# Side-chain swaps in a minibinder against polysialic acid O-acetyltransferase

The target was polysialic acid O-acetyltransferase from Flavobacterium bizetiae.

Target sequence: MLSSGIRILTGDSHSIIDLNSETRINYASNVKIGSHVWIGLDSLILKGVEIGKDSIVGSKSILTKKYGSNVIIAGSPAKIIKENITWDRERTYI

Starting binder sequence: QHVRVHVSPGRVIIRVRALTITITLDDDGGAITINNDDPAIDYEIDMRFERVGDVRRVEVTIPIYDNRASPSGDRRFIETPTVVPTFPLQ

A model of the two together, with the target as the first chain:
Amino acid sequence: MLSSGIRILTGDSHSIIDLNSETRINYASNVKIGSHVWIGLDSLILKGVEIGKDSIVGSKSILTKKYGSNVIIAGSPAKIIKENITWDRERTYI
Amino acid sequence: QHVRVHVSPGRVIIRVRALTITITLDDDGGAITINNDDPAIDYEIDMRFERVGDVRRVEVTIPIYDNRASPSGDRRFIETPTVVPTFPLQ
């Protein structure tokens, strides 16, 4: 489930240089979001981010890394907060 | 400036300059792939998904910048195309 206000950036405006190698390390990178991913409102997805299938991204999260499948991702910067999950649009009645 | 949109059952492809956005929809959501084949160009891609009855609509706004070095160090704005493909649920 994809929500409104999802922003995806494919690059950065300035170079970041590794002082040891003296080479740029922040080149533009592709973004890949797998199937059945739920992205919360107003989340920002940075370059090179990957999100595996069935994962959930909390609202107002800033994604900076490659995340796996079946995880809950939240925060700024976003971290995996729970693994081995999936989700279903059906309401759960108790 | 030249934005090409291809819509087919359960799929939208948006192409502008070196950017390709592929949105694949299924019953429970969709997958998105964003490929940028020119590292000198930055894209800020804003997507808003809507469901209106049996139809899905996505508004895609794409500010485009040249990120090559300049005297000011700022990115140079190029354009902001907007497309709003509508596609049926399968």

All structures and effects on binding described here were computed predictions, not laboratory measurements.

## Round 1

With the binder swaps Asp27→Leu, Gly30→Asp, Asn36→Glu and Gly73→Phe, the complex was predicted to form less readily than with the starting design, which was retained. Binder Asp27 had hydrogen-bonded through its backbone to target Arg89, and binder Asn36 had bonded to target Thr10 and Asn30. The variant could not be placed reliably, leaving the cause unresolved.

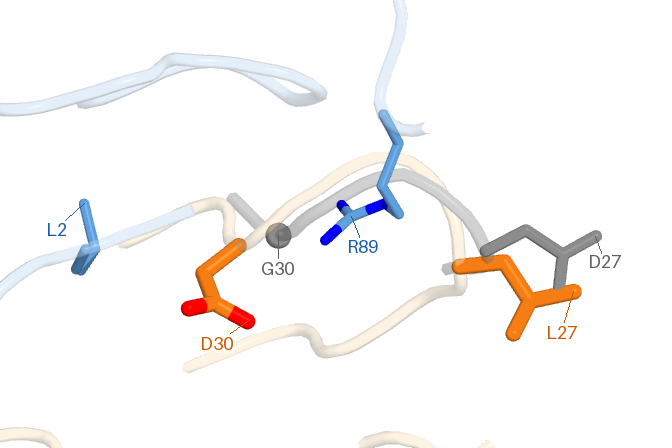
Gly30→Asp and Asp27→Leu with target Leu2 and Arg89, showing old side chains in gray, new ones in orange and target residues in blue. Only one of the repeated predictions is pictured each time, with dashes for its possible hydrogen bonds; the text follows the consensus of the predictions, so the two can differ.

## Round 2

Ile34→Val was predicted to be strongly affinity-enhancing and was carried forward. Both residues packed against target Ile8 and Val31 and paired with the latter's backbone. A backbone hydrogen bond appeared between binder Gly30 and target His36. Valine, one carbon smaller, may have let the binder's fourth strand settle more closely.

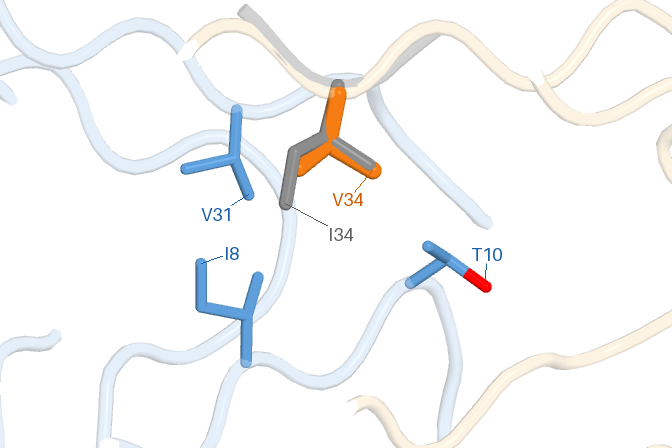
Ile34→Val with target Ile8, Thr10 and Val31.

## Round 3

Following Thr33→Asp and Asn36→Leu, the target was predicted to be bound better than by the best design so far, and both swaps were kept. Binder Asp33 turned a marginal contact into a salt bridge with target Lys32. Binder Leu36 preserved the backbone bond to target Asn30 and added packing on target Thr10, Ala28 and Ser29, while binder Tyr43 stopped packing on that threonine. Charge pairing, added nonpolar surface or both could have helped.

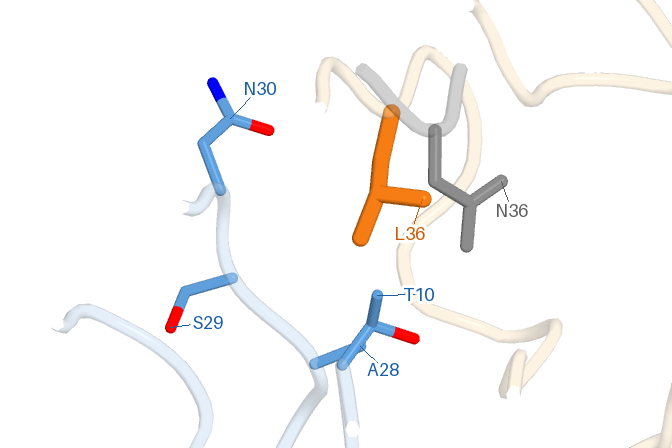
Asn36→Leu with target Thr10, Ala28, Ser29 and Asn30.

## Round 4

The Gly30→Ser variant, built from the best design so far, was a much weaker binder in the prediction. Binder Gly30 had by then paired with the backbone of target Val37, and serine lost that bond. The salt bridge to target Lys32 and binder Val34's packing on target Ile8 also disappeared, suggesting that the hydroxyl-bearing side chain unsettled the strand.

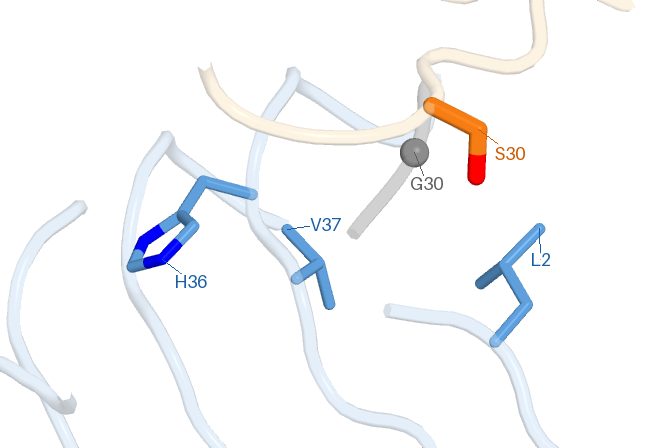
Gly30→Ser with target Leu2, His36 and Val37.

## Round 5

With Leu36→Met and Phe49→Ala, the complex was expected to form far less readily. Methionine reproduced leucine's contacts, but alanine, on the binder's fifth strand, gave up the ring's packing against target Leu2 and Ile6. The bridge to target Lys32 was also lost. Reduced hydrophobic contact was a plausible cause, though neither swap was tested alone.

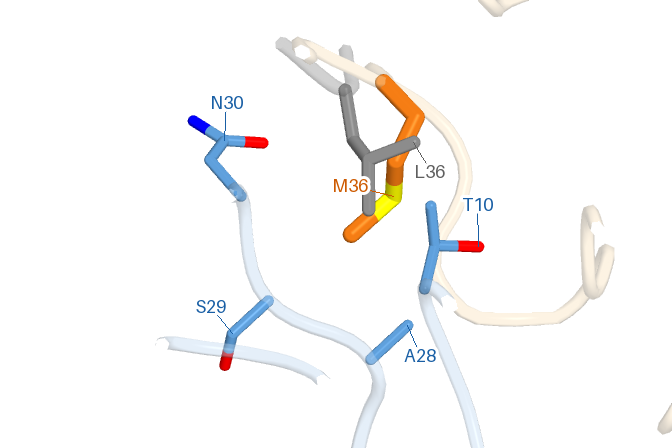
Leu36→Met with target Thr10, Ala28, Ser29 and Asn30.

## Round 6

Asp28→Glu, Leu36→Ser, Ile41→Arg and Glu44→Arg were together computed to be strongly affinity-reducing. Binder Arg44 still lay against target Leu9, and positions 28 and 41 had made little contact. Binder Ser36 kept its backbone bond but lost all of leucine's packing, which may have contributed alongside the loss of the bridge to target Lys32.

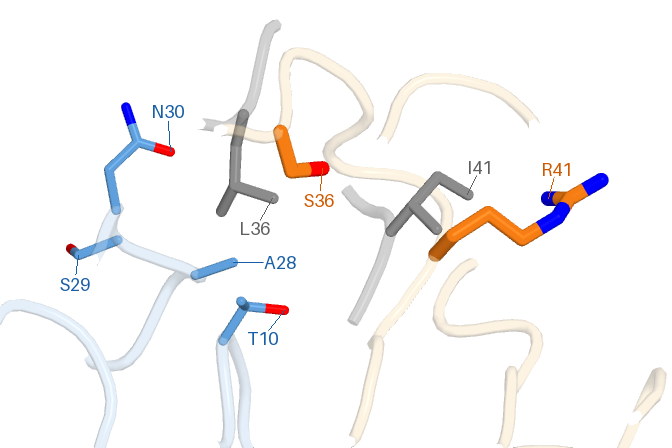
Leu36→Ser and Ile41→Arg with target Thr10, Ala28, Ser29 and Asn30.

## Round 7

Following Asp33→Phe, Leu36→Gln, Pro39→Phe and Ile45→Tyr, predicted binding was far worse than for the best design so far. No dependable binding arrangement emerged. Binder Phe33 could not supply the charge that had paired with target Lys32, and tyrosine may have been too bulky where binder Ile45 had met target Ile8.

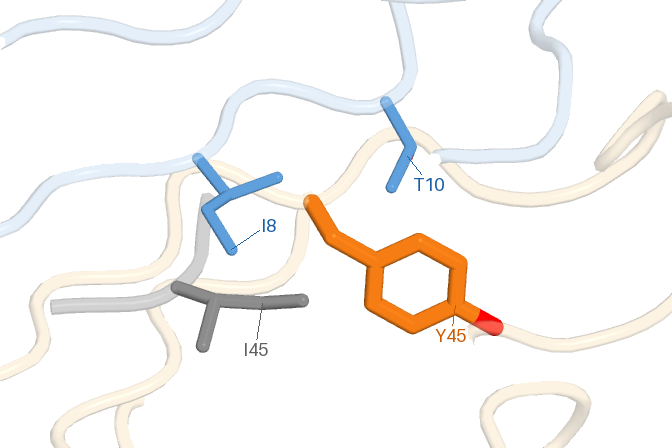
Ile45→Tyr, overlaid on the earlier design's pose, with target Ile8 and Thr10.

## Round 8

The variant carrying Leu25→Asn, Tyr43→Phe, Phe49→Met and Asp74→Thr was modelled as a much weaker binder. Binder Phe43 kept the backbone bonds to target Thr10, which needed no tyrosine hydroxyl. Binder Met49 touched target Met1 instead of target Leu2 and Ile6. That change may have mattered, as may the lost contacts of binder Asp33 with target Lys32 and binder Val34 with target Ile8.

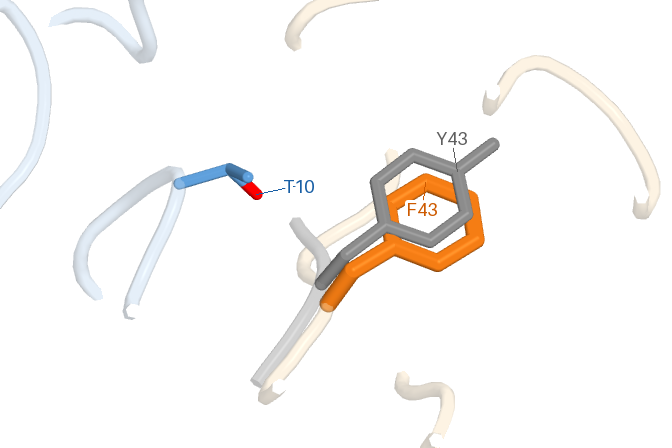
Tyr43→Phe with target Thr10.

## Round 9

With Leu89→Ile, the complex was predicted to form about as readily, and the swap was not kept. Neither side chain at this binder loop position made lasting contact with the target.

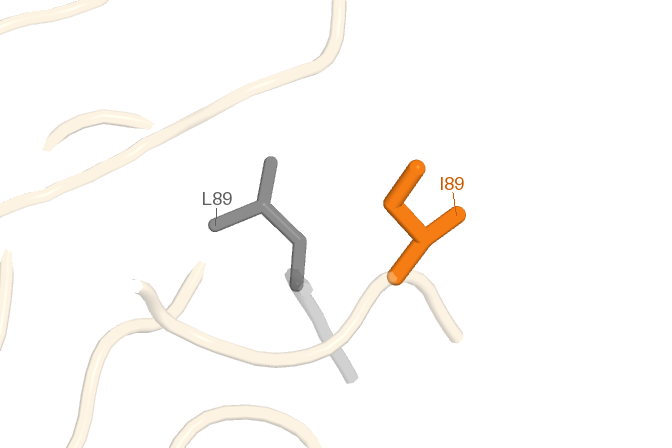
Leu89→Ile, with the old binder overlaid on the new pose and no target residue nearby.

## Round 10

His6→Asp, Thr24→Asp, Gly30→Ala and Ala40→Glu were jointly predicted to be affinity-enhancing, and all were carried forward. Binder Glu40 gained packing against target Tyr27, while both new aspartates lacked steady contacts. Binder Ala30, unlike the earlier serine, preserved the backbone bond to target Val37. Binder Ala31 gained contact with target Ser35, and binder Phe49 a backbone bond to target Ser4. The broader interface probably helped, but no single swap could be credited.

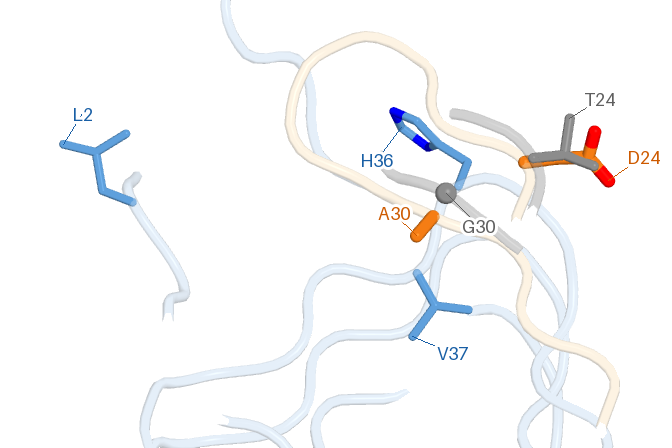
Gly30→Ala and Thr24→Asp with target Leu2, His36 and Val37.

## Round 11

Following Asp26→Glu, Leu36→Asp, Arg68→Pro and Phe87→Val, the target was expected to be bound far worse than by the best design so far. Binder Asp36 hydrogen-bonded to target Thr10 but no longer packed on target Ala28 and Ser29. The salt bridge from binder Asp28 to target Arg89 and the backbone bond to target Val37 also disappeared. New hydrogen bonds to target His14 and His36 apparently did not compensate.

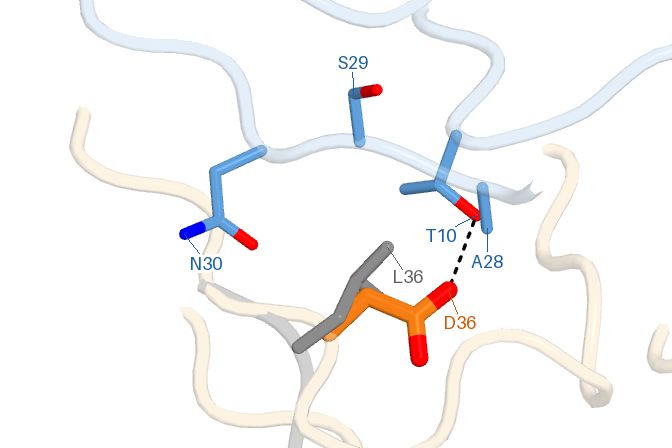
Leu36→Asp with target Thr10, Ala28, Ser29 and Asn30.

## Round 12

The variant with Leu36→Glu, Glu44→Asp, Met47→Trp and Ala69→Pro was by far the weaker binder in the prediction. Its position on the target was uncertain. Charge at the site of binder Leu36, or bulk where binder Met47 had paired with the backbone of target Ile6, may have interfered.

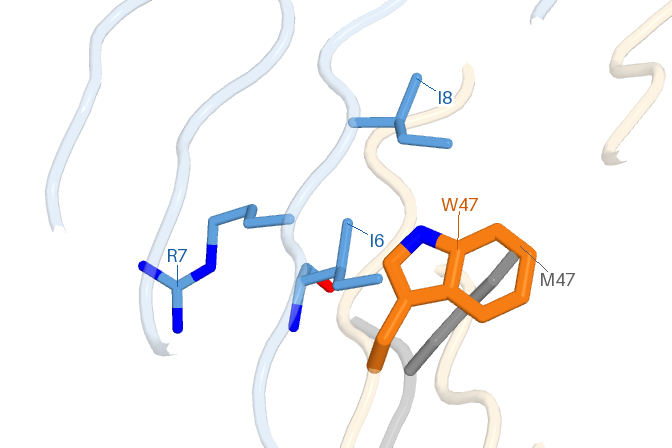
Met47→Trp, overlaid on the earlier design's pose, with target Ile6, Arg7 and Ile8.

## Round 13

With Pro39→Asp, the complex was computed to form far less readily. This binder loop position traded its backbone bond to target Ala28 for packing on target Tyr27. The bond to target Val37 and binder Leu36's contact with target Ser29 were among the other losses. Proline's rigid ring may have held the loop in a suitable shape.

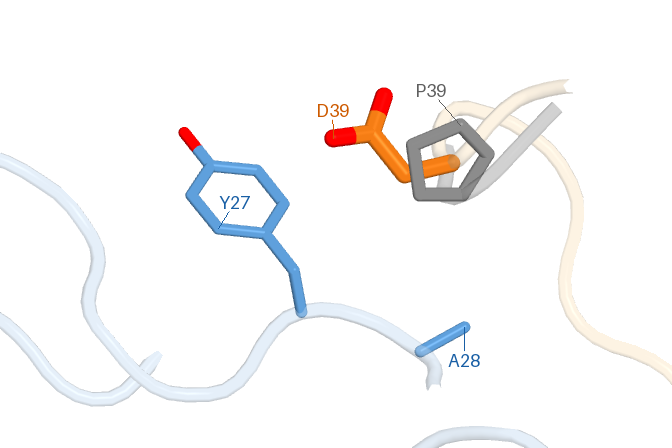
Pro39→Asp with target Tyr27 and Ala28.

## Round 14

Ile13→Thr was predicted to be roughly affinity-neutral and was not adopted. This position on the binder's second strand had no stable target contact in either form. Elsewhere, a hydrogen bond to target Asn30 appeared and one to target His14 was lost.

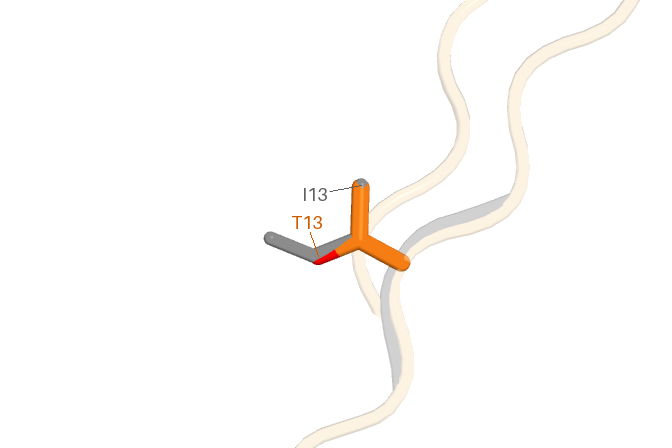
Ile13→Thr, with no target residue close enough to draw.

## Round 15

Following Ala31→Val and Glu40→Gln, modelled binding was far worse than for the best design so far. The binder shifted, and its Val31 met target Trp38 and Trp87 instead of target Ser35. Binder Gln40 lost contact with target Tyr27, and binder Asp27 and Asp28 stopped packing on target Arg89. The branched valine may have prompted the shift, but its effect was not isolated.

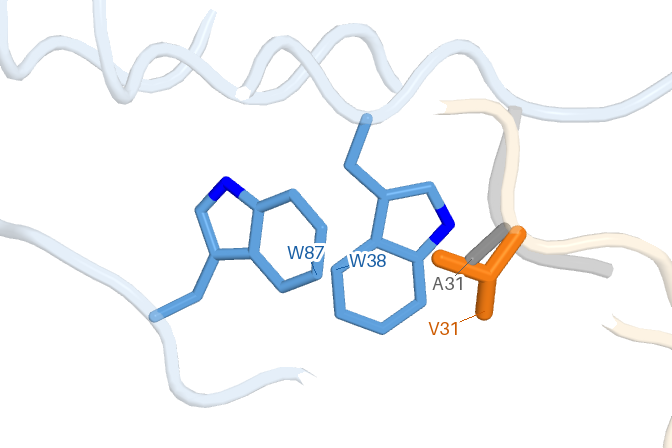
Ala31→Val with target Trp38 and Trp87, the old binder overlaid on the new pose.

## Round 16

The Val58→Ile variant was predicted to be neither clearly stronger nor weaker and was set aside. Neither residue on the binder's sixth strand engaged the target, and the loss of binder Gly73's backbone bond to target His14 had little apparent cost.

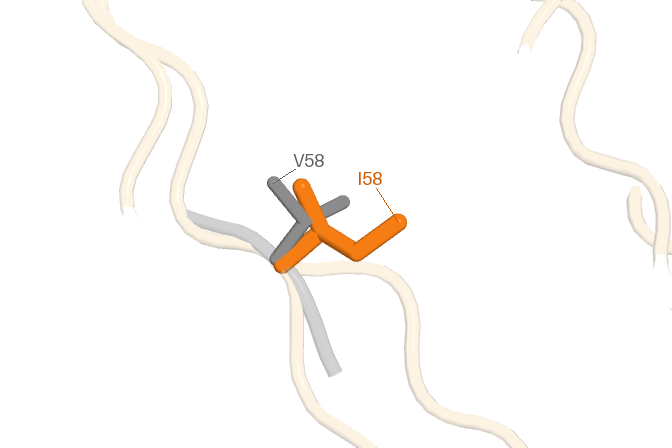
Val58→Ile, with no target residue nearby.

## Round 17

With Asp28→Ile, Pro39→Leu, Asp42→His and Arg75→Ala, the complex was expected to form far less readily. Binder Leu39 kept the backbone bond to target Ala28, and binder His42 and Ala75 added bonds to target Asp12 and Ser13, respectively. However, the salt bridges to target Arg89 and Lys32, the bond to target Val37 and binder Val34's packing on target Ile8 were lost, probably outweighing those gains.

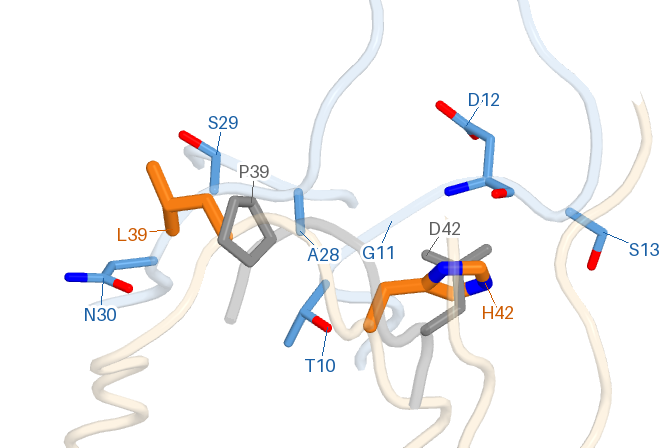
Asp42→His and Pro39→Leu with target Thr10 to Ser13 and Ala28 to Asn30.

## Round 18

Ala30→Ile, Ile32→Glu, Asp42→Tyr and Tyr43→Arg were together predicted to be strongly affinity-reducing. No trustworthy complex was obtained, so contacts could not explain the result. Possible causes included crowding at binder position 30 and a charge where binder Ile32 had packed against the nonpolar target Ile33.

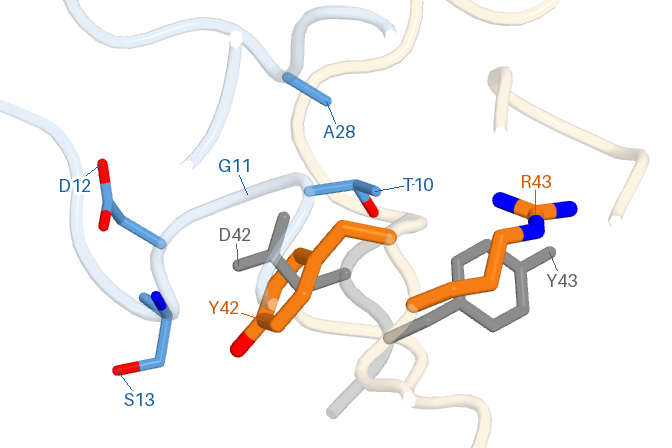
Asp42→Tyr and Tyr43→Arg with target Thr10 to Ser13 and Ala28.

## Final design and target preferences

The best design overall came from round 10 and was predicted to bind far better than the start. It carried His6→Asp, Thr24→Asp, Gly30→Ala, Thr33→Asp, Ile34→Val, Asn36→Leu and Ala40→Glu.

Final binder sequence: QHVRVDVSPGRVIIRVRALTITIDLDDDGAAIDVNLDDPEIDYEIDMRFERVGDVRRVEVTIPIYDNRASPSGDRRFIETPTVVPTFPLQ

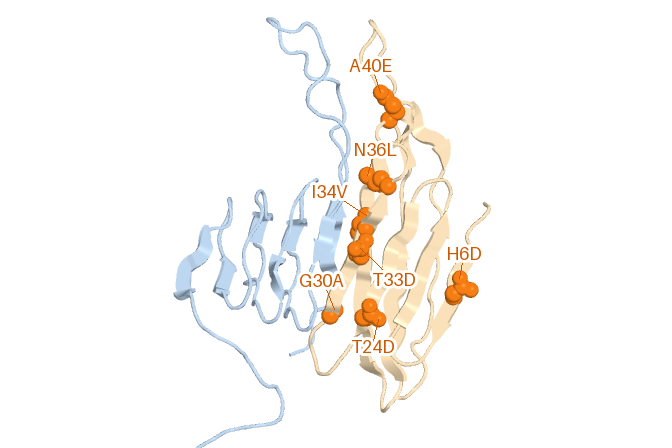
The final complex, with the target pale blue, the binder pale orange and side chains that differ from the start as orange spheres.

The confidently modelled interface rested on backbone pairing by the binder's fourth and fifth strands, through positions 30, 32, 34, 43, 45, 47 and 49. The predictions favored well-fitted nonpolar side chains along these strands, most clearly binder Val34 against target Ile8 and Val31. Evidence from combined swaps also supported binder Leu36 against target Thr10, Ala28 and Ser29, binder Phe49 against target Ile6, and isoleucine at binder positions 32 and 45.

Around this core, the favored design paired binder Asp28 and Asp33 with target Arg89 and Lys32, kept binder Pro39, and set binder Glu40 against target Tyr27. Binder positions 30 and 31 appeared to suit very small residues: glycine or alanine at 30, and alanine at 31. The predictions disfavored binder Ser30 and Asp39 individually, as well as every combination that replaced binder Leu36 or Phe49. Single swaps away from the interface changed little, and extra peripheral hydrogen bonds did not rescue designs that had lost strand pairing and packing.